User: The target is a tannase/feruloyl esterase family alpha/beta hydrolase from Burkholderiaceae, possibly just one domain, and the binder is a nanobody.

Target: LVSLSKTIGAMNPDLSRFIARGGKLITMQGLADEVISPNQTIAYYDRLVARYGQERVDDFMRLYMAPGFQHGNGVFIPSVDLLGALDRWVSHDVSPETLLATDIVPATNGRTRPLCRYPAFPRYVGKGNVNRASSFVCAMS

Starting design: QVQLVESGGGLVQAEGSLRLSCLVSGDTFESAELGWYRQAPGKQREFVARIYFTGSTKYADSVRGRFTISKDNSKKTLYLQMGSLQPEDTAVYYCRLNVYGVYWGQGTQVTVSS

Predicted starting complex, target first:
């Protein structure tokens, strides 16, 4: 499940029936859209944590912030296998932690980045090709 | 490459305690979901405990209140403190790391005698 942040502010934080049915939710917030407010997406996530507690939210929801890249070609347009990640979570108890984002902008020739679970962000480890996800870790600081 | 090495298993009397450790190589420890699973002879591998990178935890009902999962990011080590052990806890215990996908350790045997 993927959602655009422009509609996040209207979302009802009462997911009790969804959770009771064992529902899993993956949300990806893009940062490239000038009308999208990442703060509203984060606020919705925070309301879920306030309502259900961090432990419960970690068991049913993942939020991913997809940052834009400002290197030569400008915007990074991520392709992410969200349906595969959701299937592995529901069917095999493999929750989505770090996902692989592949840039579909042709000039970047398939560069990759980790798509980090909020509040983590990708941090370059100081070695390796900056165009490959393997050169990054998801870090809190 | 990510490698996971469990230690701390062994033979213990019922009602006894053990502490399992899992040392993780590589840079992904802090951002990973970490967990312990176990497999008794002739049974499927089952979930025991999980710690999310946020610090929150989840436990199987059969171990809640007796086992405590924790981690030390500086030592890249995952722990399972097991108390009030019963013969039904006898199994090979596996460390699991989940970041881009799942990595398993080799397992450490825990045997609880009555």
């Amino acid at each position: 499940l993927v959602s655009l942040s422009k509609t996040i502010g209207a979302m009802n934080p009462d997911l009790s029936r969804f959770i009771a049915r064992g529902g899993k939710l993956i949300t990806m917030q893009g940062l490239a859209d000038e009308v999208i407010s990442p703060n509203q997406t984060i606020a919705y996530y925070d309301r879920l944590v306030a309502r259900y507690g961090q432990e419960r939210v970690d068991d049913f929801m993942r939020l991913y912030m997809a940052p834009g890249f400002q290197h030569g070609n400008g915007v990074f347009i991520p392709s992410v296998d969200l349906l595969g990640a959701l299937d592995r979570w529901v069917s095999h108890d493999v929750s989505p932690e770090t996902l692989l984002a592949t840039d579909i902008v042709p000039a970047t020739n398939g560069r990759t980045r980790p798509l980090c679970r909020y509040p983590a962000f990708p941090r370059y480890v100081g070695k390796g090709n900056v165009n490959r996800a393997s050169s990054f870790v998801c870090a809190m600081s | 490459q990510v490698q996971l090495v469990e230690s701390g298993g062994g033979l213990v009397q019922a009602e006894g305690s053990l502490r399992l450790s899992c040392l993780v190589s590589g840079d992904t420890f802090e951002s990973a979901e970490l967990g312990w699973y176990r497999q008794a002879p002739g049974k499927q591998r089952e979930f025991v405990a999980r710690i999310y990178f946020t610090g929150s935890t989840k436990y199987a009902d059969s171990v809640r209140g007796r086992f405590t999962i924790s981690k030390d990011n500086s030592k890249k080590t995952l722990y399972l403190q097991m108390g009030s052990l019963q013969p039904e806890d006898t199994a090979v215990y596996y460390c699991r790391l989940n970041v881009y996908g799942v990595y398993w350790g080799q397992g450490t045997q825990v045997t609880v005698s009555s």

How does the nanobody sit?

Model: Every structure and outcome here is computed, with nothing measured. Numbering is sequential along each chain, not by an antibody scheme.

The binder's CDR2 meets an acidic target helix: Y52, T54 and S56 hydrogen-bond to target D58 or D59, and K58 forms a salt bridge with D59. Binder F53 rests on target R117, P119, A120 and M140, while Y37 and R50 engage target D93. CDR3 follows target residues 93 to 100, partly through backbone hydrogen bonds. In CDR1, E33 lies near the target's like-charged E97.

User: What does the first step, S31K with V99F, do?

Model: Predicted affinity is much lower, so the starting design remains the baseline. Binder S31 only grazes target E97 and C138, while V99 makes a backbone hydrogen bond with target T98. The variant has no reliable pose. Larger side chains may crowd either site.

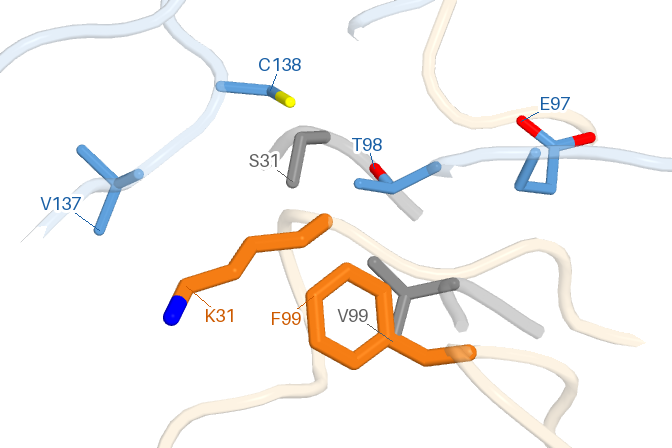
S31K and V99F near target E97, T98 and C138, with old side chains gray, new ones orange and target residues blue. Throughout, dashed lines are the polar contacts of just the one model drawn; only those that persist from model to model count as bonds in the text.

User: What about E33D, Y52D and T57H?

Model: The modelled interaction gets far weaker, with no dependable placement. In the baseline, E33 hydrogen-bonds to target S95, Y52 contacts target D58 and D59, and T57 brushes target E55. Replacing the tyrosine with an acid beside two aspartates plausibly causes repulsion, though that edit isn't isolated.

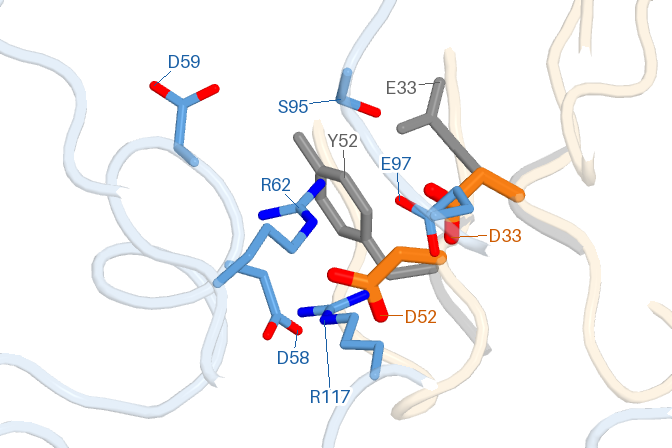
Y52D and E33D, laid onto the baseline pose, near target D58, D59, S95 and E97.

User: And S31L, R50G and F53Y?

Model: This is expected to be a much weaker binder. Glycine cannot make R50's salt bridge to target D93, tyrosine adds a hydroxyl to F53's largely nonpolar contact, and leucine enlarges position 31. Without a trustworthy pose, the causes stay unresolved.

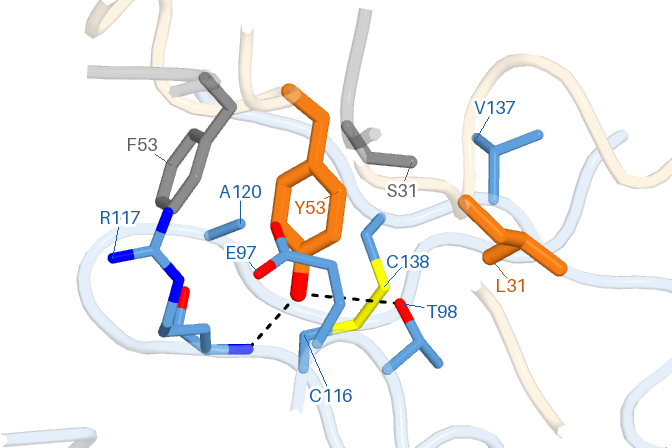
F53Y and S31L near target E97, R117, A120 and C138.

User: How do E33R and G55V fare?

Model: They are predicted to strengthen binding, and both enter the baseline. R33 forms a salt bridge with target E97, where E33 faced a like charge. That probably outweighs its closeness to target R62 and R117. Position 55 has no steady contact before or after, though an indirect effect is possible.

Other contacts shift too. Binder R50 switches from target D93 to D59, Y37 loses D93, Y52 packs on target R117 instead of D58, and K58 gains packing against target E55.

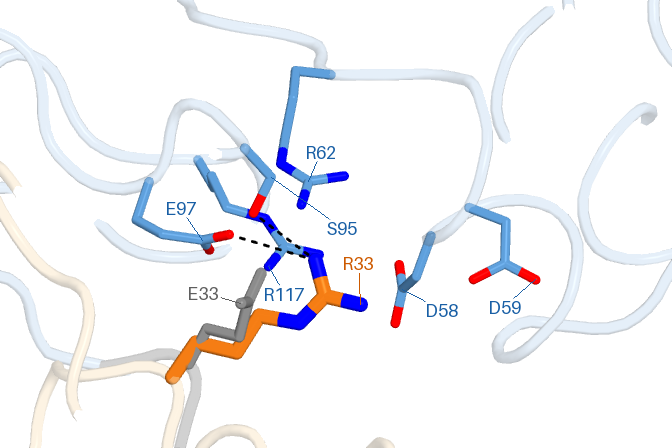
E33R among target R62, S95, E97 and R117.

User: What happens with T28Y and R50H?

Model: Predicted affinity is higher, and both edits carry forward. Y28 just brushes target S134, where T28 had no steady contact. H50 gives up the salt bridge to target D59 and gains no regular partner. The contacts don't explain the gain, but that bridge appears dispensable.

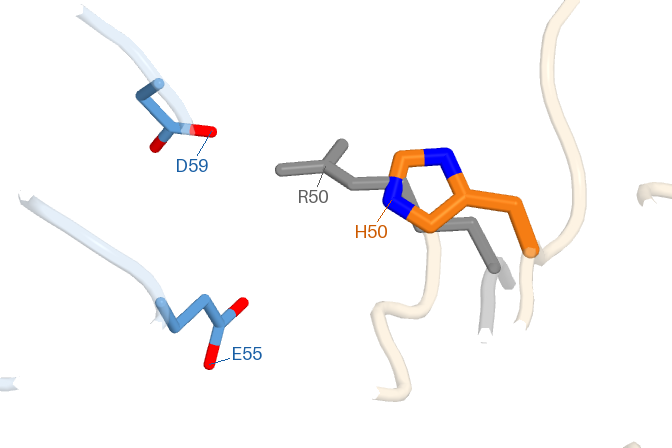
R50H with target E55 and D59.

User: And Y28I with Y100F?

Model: The pair is predicted to weaken binding greatly, leaving no credible pose. Binder Y28 makes only its light contact, whereas Y100 lies against target T98, L99 and L100. Phenylalanine keeps the ring, so the hydroxyl may matter, but Y28I could also be responsible.

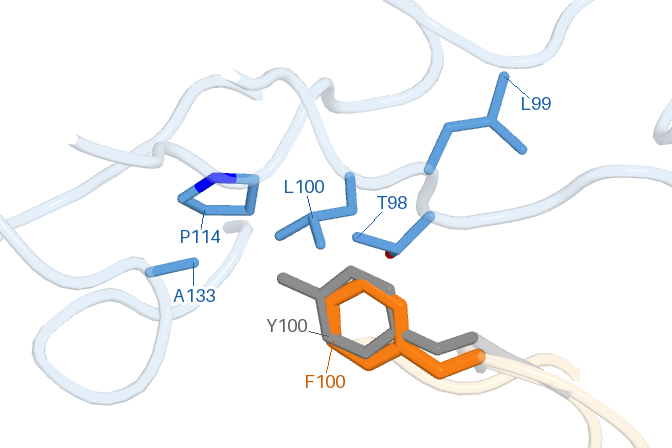
Y100F beside target T98, L99 and L100.

User: What comes of F53W and T57V?

Model: The modelled interaction gets weaker, so the baseline stands. Binder F53 now sits on target A120, A139 and M140. Tryptophan keeps the latter two but trades A120 for C138, suggesting that the larger ring fits less well. V57, like the threonine, only skims target E55.

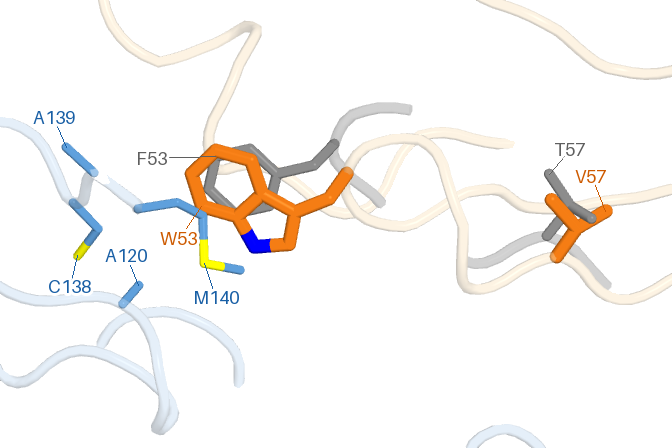
F53W and T57V, shown with target A120, C138, A139 and M140.

User: How about Y28E, F53L and Y100R?

Model: Predicted affinity is far lower, and no pose is dependable. Three aromatic rings go at once: Y28 near target S134, F53 on the patch around target M140, and Y100 against the target's leucines. Leucine offers less flat surface, and arginine brings charge to a largely nonpolar contact, so lost packing is a reasonable guess.

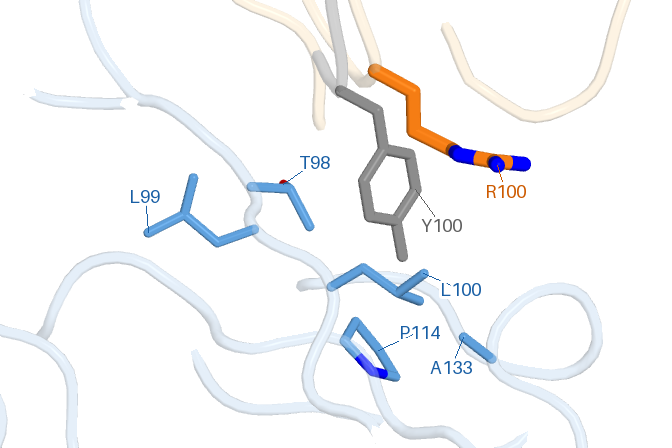
Y100R, laid onto the baseline pose, by target T98, L99 and L100.

User: What do F53L, N98G and V99D do?

Model: They make for a much weaker expected binder, with uncertain placement. Besides losing the F53 ring, the binder loses the N98 side chain, a residue that hydrogen-bonds to the backbone of target S95 and packs against E97. Aspartate at 99 could keep the backbone bond to target T98, but puts an acid near E97. Any of these may contribute.

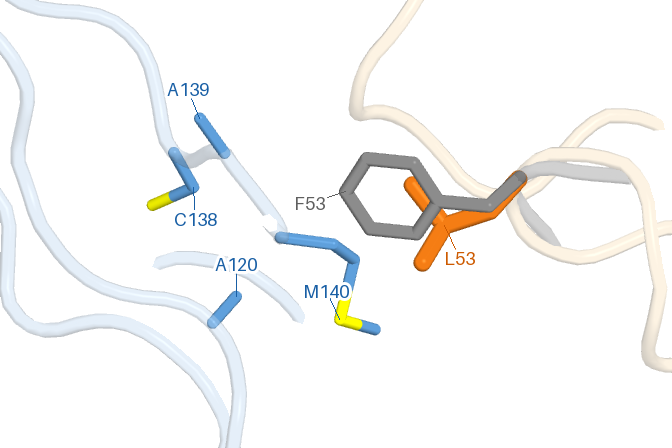
F53L, laid onto the baseline pose, by target A120, A139 and M140.

User: And R33E, F53L and Y100F?

Model: The modelled interaction gets much weaker and yields no reliable pose. R33E turns the salt bridge with target E97 back into a like-charge pairing, while the other edits alter both aromatic contacts. The starting design holds a pose with E33, so that reversal is probably not the whole explanation.

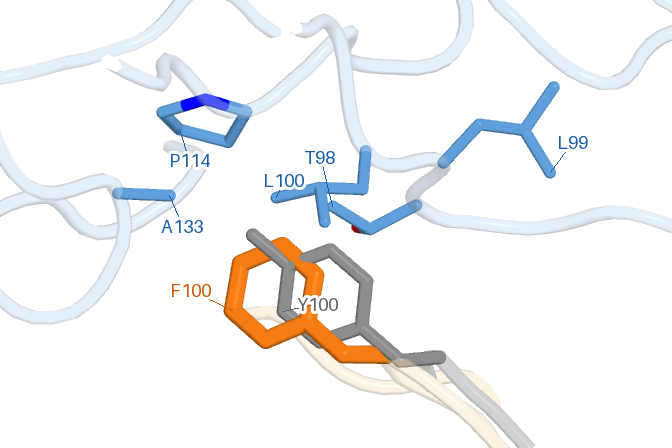
Y100F against target T98, L99 and L100.

User: What about N98D with Y100H?

Model: These are predicted to weaken binding sharply, with no convincing pose. Aspartate lacks N98's hydrogen-bond donor and adds negative charge beside target E97. Histidine offers the target's L99 and L100 a smaller, more polar ring than tyrosine. Either could be costly.

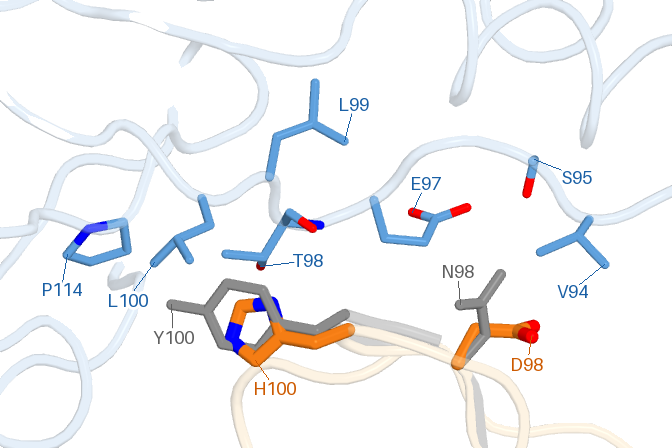
Y100H and N98D, laid onto the baseline pose, near target S95, E97, L99 and L100.

User: How do K58L and N98Y turn out?

Model: Predicted affinity is again much lower. Binder K58 lies against target E55 and pairs with D59, a salt bridge leucine cannot make. Tyrosine may be too bulky for N98's place by target S95 and E97. Both ideas are inferences, since the variant's placement is uncertain.

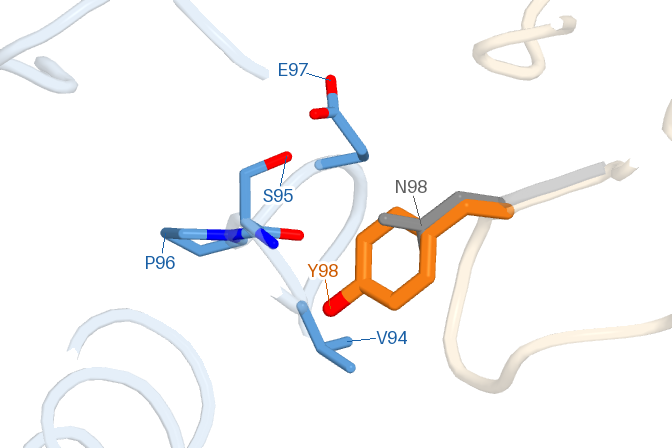
N98Y, laid onto the baseline pose, by target V94, S95, P96 and E97.

User: And F53H, S56A and V102L?

Model: A far weaker binder is expected, with no settled pose. Histidine brings polarity to F53's nonpolar patch, alanine cannot make S56's side-chain hydrogen bond to target D58, and leucine changes the shape resting on target V94. Their effects can't be separated.

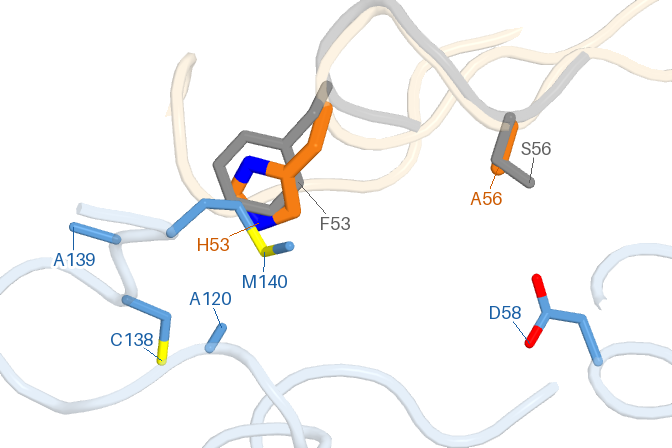
F53H and S56A near target D58, A120, A139 and M140.

User: What do Y52W, V99A and G101E do?

Model: The modelled interaction gets stronger, and all three join the baseline. Binder Y52 packs only on target R117, while W52 also covers P119, A120 and M140. That broader contact is a likely contributor, though not isolated. A99 keeps the backbone bond to target T98, and position 101 still has no steady contact. Framework R64 also gains a salt bridge with target E55.

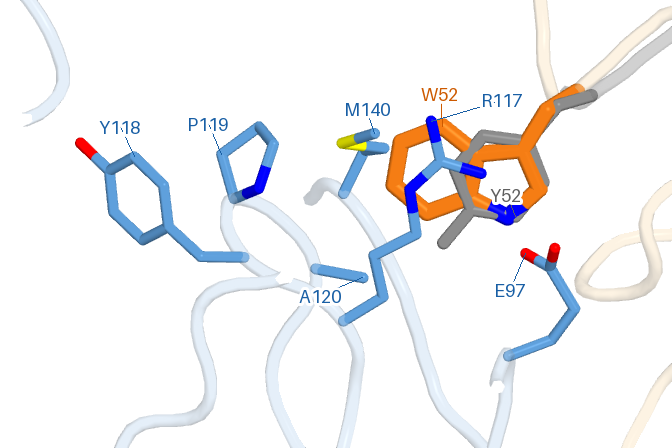
Y52W beside target R117, P119, A120 and M140.

User: What about R33H, W52F and N98A?

Model: They are predicted to weaken binding severely, and the pose becomes unreliable. Mostly neutral histidine is a poor substitute in R33's salt bridge with target E97. Phenylalanine offers less surface than W52, and alanine removes the amide beside target S95. The losses may add up.

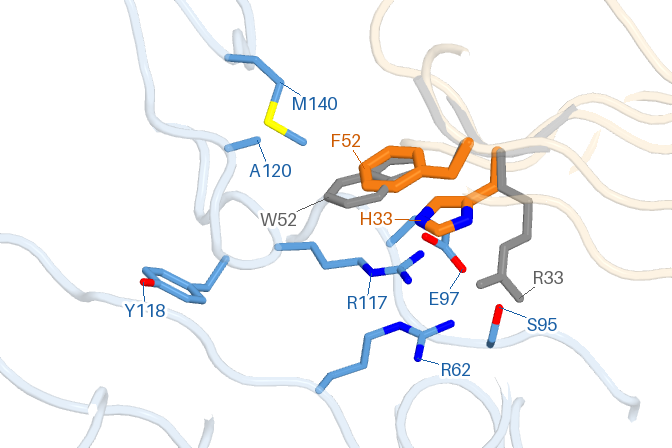
W52F and R33H, laid onto the baseline pose, near target E97, R117, A120 and M140.

User: Where does that leave the design?

Model: The best design carries T28Y, E33R, R50H, Y52W, G55V, V99A and G101E. Its predicted affinity is far higher than the starting design's, and its interface is confidently modelled.

Final design: QVQLVESGGGLVQAEGSLRLSCLVSGDYFESARLGWYRQAPGKQREFVAHIWFTVSTKYADSVRGRFTISKDNSKKTLYLQMGSLQPEDTAVYYCRLNAYEVYWGQGTQVTVSS

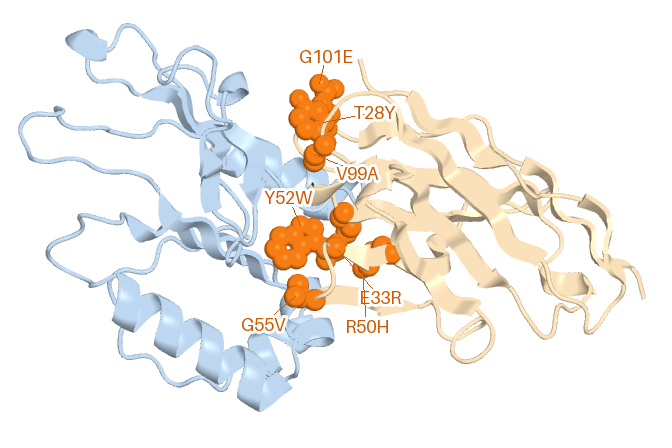
The whole final complex, with the target pale blue, the binder pale orange and side chains that differ from the start as orange spheres.

User: What does this target want from a binder?

Model: The predictions favor aromatic cover over target R117, P119, A120, A139 and M140, supplied by binder W52 and F53. They favor positive partners for the target's acids: R33 for E97, K58 for D59 and R64 for E55. Binder S56 supplies a small hydrogen-bonding group for target D58.

In CDR3, they favor keeping R96 and N98 bonded to the backbone of target D93 and S95, a small nonpolar residue at 99 pairing with target T98, Y100 against the target's leucines, and V102 on target V94.

They argue against placing acids next to the target's acids, enlarging position 31 or 99, and replacing F53, N98 or Y100. Every step combines edits, so these preferences are inferred from groups of changes and their contacts.